Student: The site includes the target's very first residue, a methionine lying against a nanobody's framework. The target is a histidine phosphatase family protein from Roseovarius.

Target sequence: MPDYPDIWFLRHGETEWNLEGRIQGRRDSPLTARGRAQALRQGAIIAPIAARIMPGAGPILVSPLGRARETAALALPDLPARFEPRLAEIDTGAWEGRLKADLPAGLCDLEFYGAAPGGEGVEALMARVEALLQDLGRPTIIVSHGLLGQVLRGLVLGLDRALMGTLPNRQGCVMALSGGAEEILTAPEPVAGPTG

Starting nanobody: QVQLVESGGGLVQAGGSLRLSCAASGSIFGDLLLGWYRQAPGKQRELVATITSSGSLRYADSVKGRFTISRDNAKNTVYLQMNSLKPEDTAVYYCRHLDIRGGNILNYWGQGTQVTVSS

In silico complex, binder last:
């Protein structure tokens, strides 16, 4: 079992196409107001972690897709980031922009999107994510996507393909992967400060 | 809290067999993956065999056809039957439990049991 460095994974915030049920793949739609709030919440979670790890951490890696870039800009302001093409979401080929409801049902999302005609497929996604993980030598913060995240988290945890697609795919939290385990970090319970 | 206790290791001659057991105790909520890993001196810990909650089995190529993972859910125990042992199988064998609880994925390791295969 490879000994991966610690990873803090952020899925981009809700987008307009997430809300509409449209397949994005490599295409983008803007974050919703809720999506921007989710990214800011991720920022509150990740800021103390980034401050602690940055002297020894690798570069912050961000998917080049706009929704991930917008999320990173909100969550990790003023921190240097590197765009990493291998962090782009699964290519959904002919299904990009289509309503999910108009397409065949009965598969988990990973297998469903992996079956898109002209798309990348789950095997190719797994291969490029595994290659990325093998290149990591230091603690790393990653901003990317839901399906890529399931594959990355599954590989780090040692799961097979059938279980990767069952991993929870939350927005607005940080997934901390360490020691073959995963902790879901949420914002601290808000302490309502007294007004003025 | 989950505690894992391995047993069944020892010294065996090449060609022999051993059966490892890993008994789990404590609160277990969602077995995601159960398995055996091993670490030889100076090497990284490597997968030997796993069984997932979906029933999928995975074996390292080096042990395929010789080792069999199984489980007894009533006893919360996972087994590794090791046949046709080779000196290259000499390692500390660790049991792993991956459990999902409250959205978190918790990783438990046993203390390890030594397997030594003499030529």
């Amino acid at each position: 079992m490879p000994d991966y460095p610690d990873i803090w994974f952020l899925r981009h915030g809700e987008t307009e196409w997430n809300l509409e049920g449209r397949i994005q793949g490599r295409r983008d739609s803007p974050l919703t107001a809720r999506g921007r709030a989710q990214a800011l919440r991720q920022g509150a979670i990740i800021a103390p972690i980034a401050a602690r790890i940055m002297p020894g951490a690798g570069p912050i890696l961000v998917s080049p897709l706009g929704r991930a870039r917008e999320t990173a800009a909100l969550a990790l302001p003023d921190l240097p980031a590197r765009f990493e093409p291998r962090l782009a979401e699964i290519d959904t080929g002919a299904w990009e922009g289509r309503l999910k409801a108009d397409l065949p049902a009965g598969l988990c999302d990973l297998e469903f999107y992996g079956a898109a005609p002209g798309g990348e497929g789950v095997e190719a996604l797994m291969a490029r994510v595994e290659a990325l993980l093998q290149d990591l030598g230091r603690p790393t913060i990653i901003v990317s996507h839901g399906l890529l995240g399931q594959v990355l988290r599954g590989l780090v945890l040692g799961l097979d393909r059938a279980l990767m697609g069952t991993l929870p795919n939350r927005q607005g939290c940080v997934m901390a992967l360490s020691g073959g385990a995963e902790e879901i970090l949420t914002a601290p319970e808000p302490v309502a400060g007294p007004t003025g | 809290q989950v505690q894992l206790v391995e047993s069944g290791g020892g010294l065996v001659q090449a060609g022999g067999s051993l059966r490892l057991s890993c008994a789990a105790s404590g609160s277990i909520f969602g077995d995601l993956l159960l398995g055996w890993y091993r670490q030889a001196p100076g090497k990284q810990r490597e997968l030997v065999a796993t069984i997932t909650s979906s029933g999928s089995l995975r074996y390292a190529d080096s042990v395929k056809g010789r080792f069999t993972i199984s489980r007894d859910n009533a006893k919360n125990t996972v087994y590794l039957q090791m046949n046709s042992l080779k000196p290259e199988d000499t390692a500390v064998y660790y049991c792993r439990h991956l459990d999902i609880r409250g959205g978190n994925i918790l990783n438990y390791w046993g203390q390890g049991t030594q397997v030594t295969v003499s030529s």

Tutor: All structures and outcomes here are computed predictions about the interface, not measurements. Numbering runs sequentially along each chain, with no antibody scheme. M1 and residues from L157 onward are the target's, and the rest we discuss are the nanobody's.

Student: What does L33→Q/G103→E/N104→S do?

Tutor: L33 in CDR1 rests on L159. In CDR3, G103 grazes R170 and I184, while N104 lies against E183 and hydrogen-bonds to the I184 backbone. Computed binding goes up sharply, making this the current lead. Q33 keeps L159 and bonds to the G158 and D160 backbone, E103 forms a salt bridge with R170 and meets P168 and I184, and S104 makes only light contact. The new polar pairings probably help, though no mutation is tested alone.

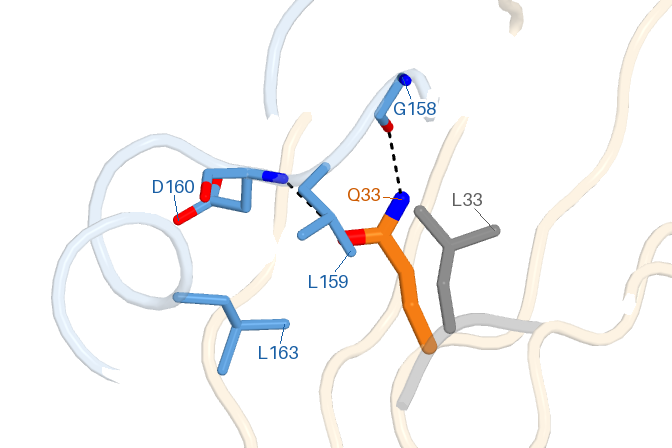
L33→Q beside G158, L159, D160 and L163, with the old side chain gray, the new one orange and target residues blue. In every panel, a dashed line is a polar contact in that particular model; only those that persist from model to model count as bonds in the text.

Student: And S104→N/I105→F/N107→K?

Tutor: S104 brushes E182 through I184. I105 touches L157 and pairs backbones with E182, and N107 bonds to the G179 backbone and lies over G180 and A181. This comes out far behind in the prediction, with no reliable docking. Larger side chains may fit poorly along this target strand.

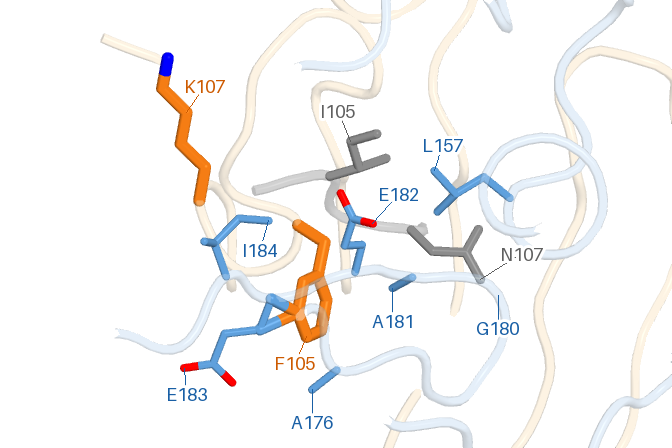
I105→F and N107→K near L157 and G180 through I184.

Student: What about Q33→R/N107→S?

Tutor: Both starting residues bond to target backbone, Q33 at G158 and D160, and N107 at G179. Computed binding goes down steeply, and the nanobody's placement is uncertain. Arginine may be too long and serine too short to preserve those bonds.

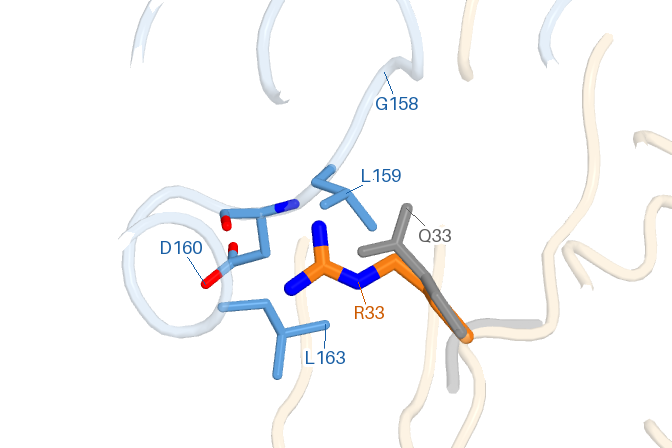
Q33→R overlaid on the earlier pose, with G158, L159, D160 and L163.

Student: How does L57→T/R58→N/D99→L fare?

Tutor: R58 in CDR2 skims D160, and the other two have no consistent partner. The variant comes out ahead in the prediction and becomes the current lead. The new residues add no contacts themselves, although Q33 gains L163 and T52 loses D160. That hardly explains the improvement.

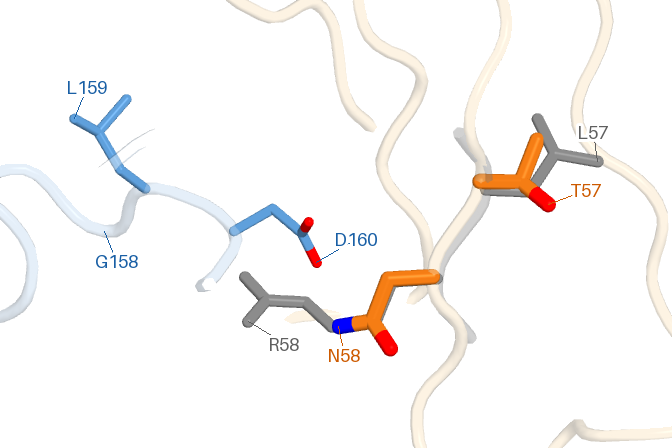
R58→N and L57→T with G158, L159 and D160.

Student: What happens with R96→Q/L106→F/N107→Y?

Tutor: In CDR3, R96 lies against M1 and bonds to the backbone of L157 and G180. L106 grazes A181, and N107 holds the G179 backbone. The result is far behind in the prediction, without a dependable binding position. Glutamine may lack arginine's reach, or the aromatic rings may crowd the site.

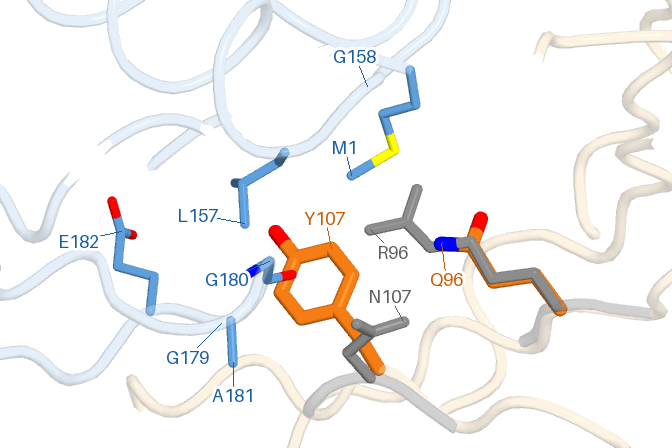
N107→Y and R96→Q overlaid on the earlier pose, near M1, L157 and G179 through E182.

Student: And Q33→E/T52→S/S53→G?

Tutor: Q33 has its backbone bonds and touches L159 and L163. In CDR2, T52 rests on L163 and S53 has no regular partner. Computed binding goes down a long way. S52 keeps L163 and E33 keeps both leucines, but the G158 bond disappears and L32 leaves L163. Glutamate lacks glutamine's hydrogen-bond donor and brings negative charge toward D160, so it is a plausible cause.

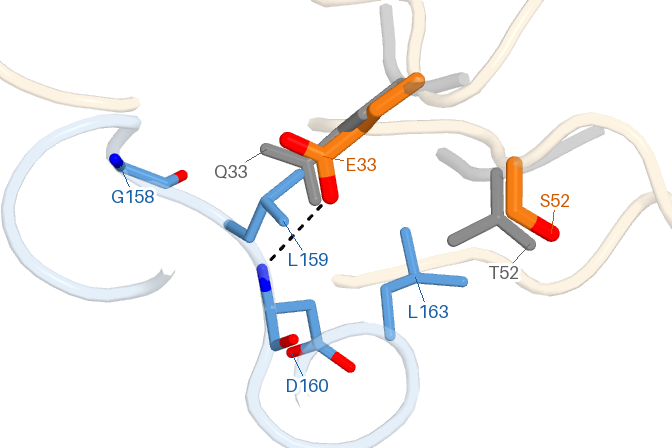
Q33→E and T52→S beside G158, L159, D160 and L163.

Student: What comes of R96→K/S104→T/I105→F?

Tutor: R96 bridges the L157 and G180 backbone, S104 brushes E182 and E183, and I105 sits against L157. These mutations come out far behind in the prediction, and no convincing complex forms. Lysine keeps the charge but lacks arginine's spread of donors, and phenylalanine may be too bulky. I can't separate the effects.

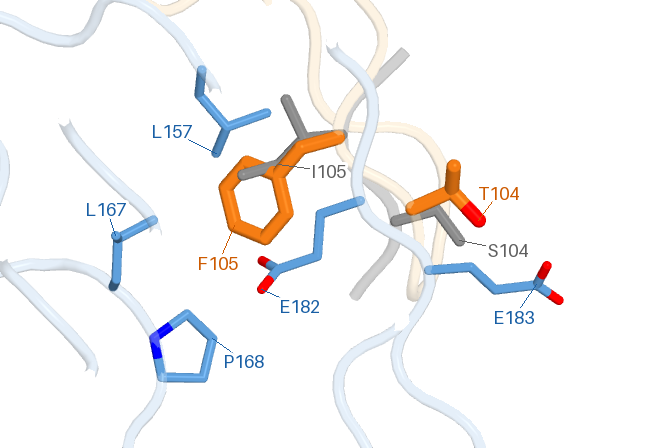
I105→F and S104→T with L157, L167, P168, E182 and E183.

Student: How about L32→S/S104→G/I105→N?

Tutor: L32 in CDR1 covers L159 and L163, I105 covers L157, and S104 touches the strand lightly. Computed binding goes down heavily, with the orientation unresolved. Putting polar side chains against the target's leucines probably sacrifices hydrophobic burial.

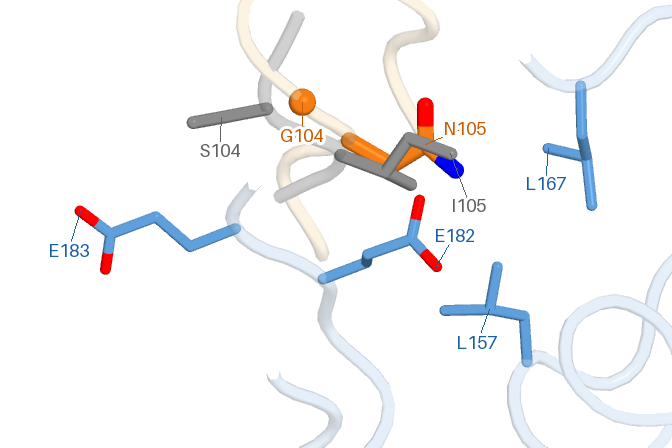
I105→N and S104→G overlaid on the earlier pose, with L157, L167, E182 and E183.

Student: What does this round's D31→L/G102→D do?

Tutor: Neither D31 in CDR1 nor G102 in CDR3 has a lasting contact. The pair comes out ahead in the prediction and joins the current lead. L31 still has no partner, and D102 only grazes I184. Elsewhere, I100 and E103 gain P168 and T52 regains D160, while L32 loosens from its leucines and Q33 leaves L163. The benefit may be indirect, through loop positioning.

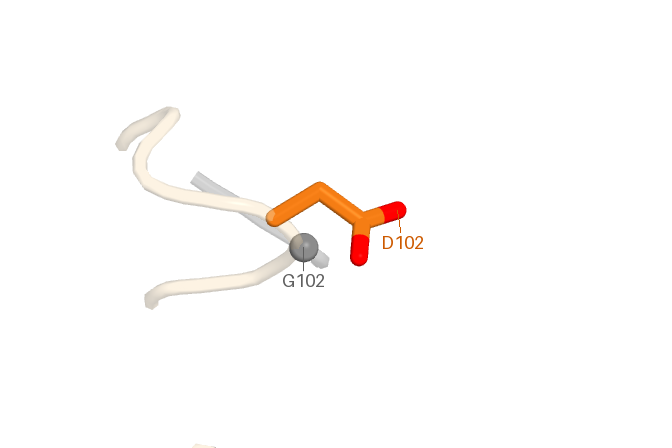
Close-up of G102→D, with no target residue near enough to draw.

Student: And L31→D/Q33→L/D102→G?

Tutor: That undoes the previous round, whose residues hardly touch the target, and replaces Q33, which bonds to G158 and D160. Computed binding goes down markedly. L33 touches L163 but cannot make those bonds, and the P168 contacts vanish. Since the drop is larger than the previous gain, glutamine itself probably matters.

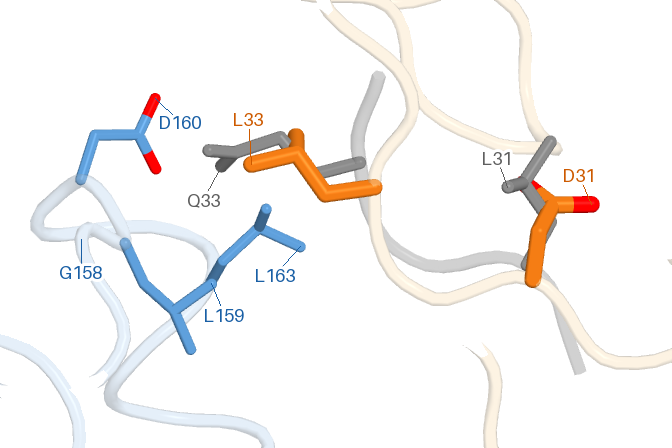
Q33→L and L31→D with G158, L159, D160 and L163.

Student: Where does L32→K/Q33→N/S104→N land?

Tutor: In the current lead, L32 skims L159 and L163, Q33 holds the loop backbone, and S104 bonds to the I184 backbone. It lands far behind in the prediction, with no trustworthy arrangement. Asparagine at 33 keeps the amide but may fall short, and lysine puts charge beside a hydrophobic patch.

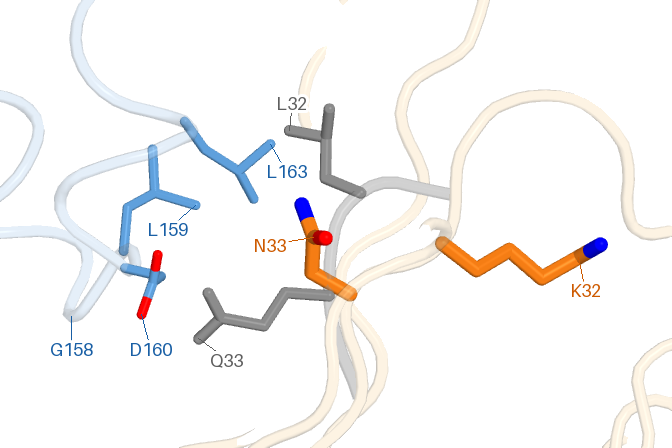
Q33→N and L32→K overlaid on the earlier pose, near G158, L159, D160 and L163.

Student: What about L34→A/T52→S/S53→G?

Tutor: T52 touches D160 and L163, while L34 in CDR1 and S53 have no stable contacts. Computed binding goes up, and this becomes the current lead. S52 keeps L163, L32 settles back onto L159 and L163, and Q33 regains L163. Smaller neighbors may let CDR1 seat better. The same CDR2 mutations accompanied E33 earlier, which adds suspicion to that glutamate, although the backgrounds differ.

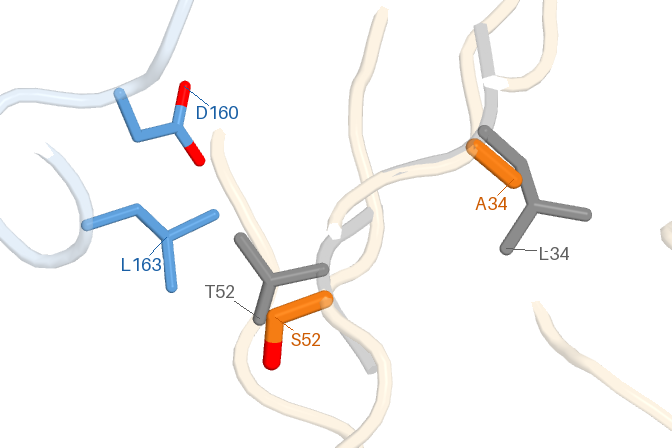
T52→S and L34→A with D160 and L163.

Student: And T50→I/L98→E/S104→R?

Tutor: T50 in CDR2 hydrogen-bonds to D160, L98 in CDR3 rests on L159, and S104 bonds to I184. The trio comes out far behind in the prediction, and no docking is credible. Isoleucine removes a hydroxyl, glutamate sets charge against a leucine, and arginine adds bulk by the strand. Any of these could be responsible.

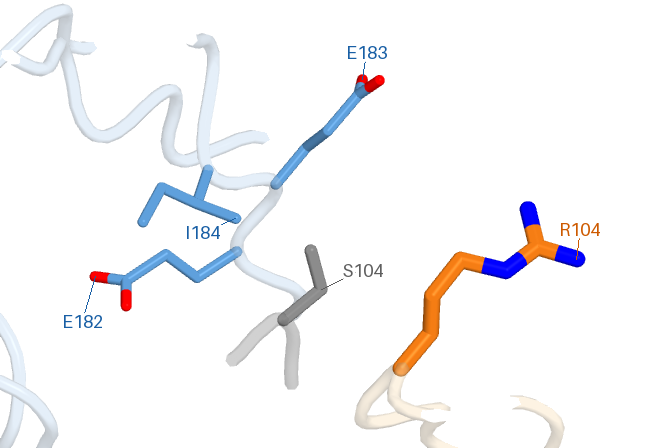
S104→R overlaid on the earlier pose, beside E182, E183 and I184.

Student: How does Q33→E/N58→R/S104→N do?

Tutor: Q33 holds the G158 and D160 backbone, N58 grazes D160, and S104 bonds to I184. Computed binding goes down. E33 loses the G158 bond and sits near the like-charged D160. R58 reaches G158 and D160, and N104 keeps the I184 bond and adds E183, but L32's leucine contacts and T50's bond are lost. Repulsion may be unsettling that part of the interface.

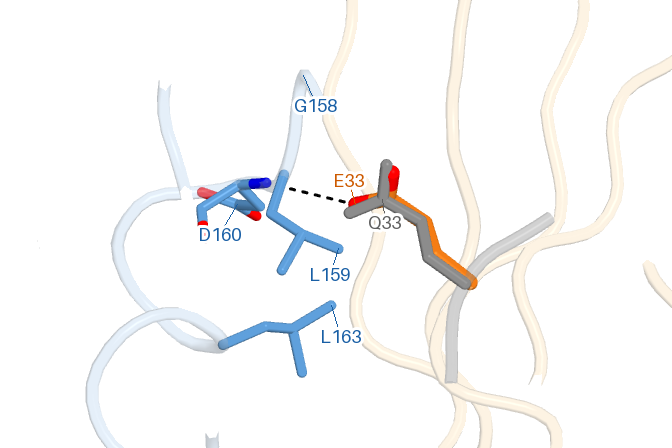
Q33→E beside G158, L159, D160 and L163.

Student: What about E103→W/S104→Y?

Tutor: E103 pairs with R170 and lies against P168 and I184, and S104 bonds to the I184 backbone. This comes out behind in the prediction. W103 rests on I184 and pairs backbones with it, and Y104 meets E183, but the salt bridge is gone, as is I105's contact with L167. Aromatic surface apparently doesn't make up for them.

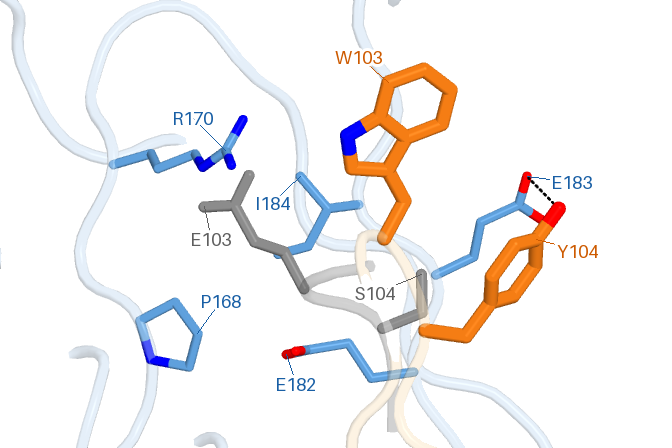
E103→W and S104→Y with P168, R170, E182, E183 and I184.

Student: Which design is best overall?

Tutor: The lead from the L34→A/T52→S/S53→G round, which comes out far ahead of the start in the prediction and has a confidently modelled interface.

Its sequence: QVQLVESGGGLVQAGGSLRLSCAASGSIFGLLQAGWYRQAPGKQRELVATISGSGSTNYADSVKGRFTISRDNAKNTVYLQMNSLKPEDTAVYYCRHLLIRDESILNYWGQGTQVTVSS

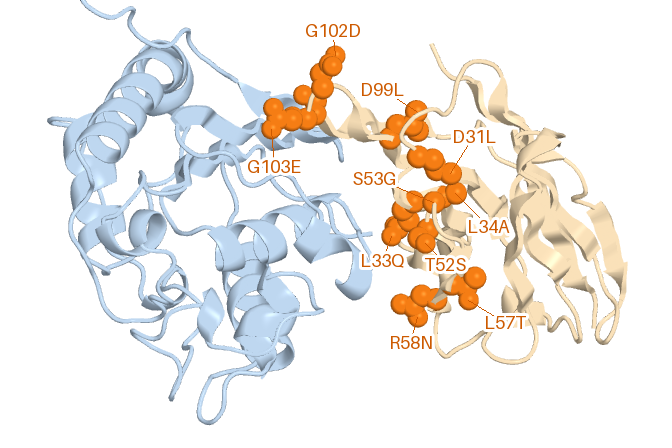
The final complex, with the target pale blue, the nanobody pale orange and side chains that differ from the start as orange spheres.

Student: So what does this target want from a binder?

Tutor: The predictions favor hydrophobic cover for its leucines, with L32 and L98 on L159, L32 also on L163, and I105 on L157 and L167. They favor well-placed donors for its exposed backbone: Q33 for G158 and D160, R96 for L157 and G180, and N107 for G179. An acid at 103 complements R170, a hydroxyl at 50 suits D160, and a small serine serves at 104. Framework residues Y37, R45 and W109 hold M1.

The predictions disfavor charge or length changes at 33, polar or charged groups against the leucines, and extra bulk along 103 to 107. Because the mutations came in groups, each of these single-position preferences is an inference.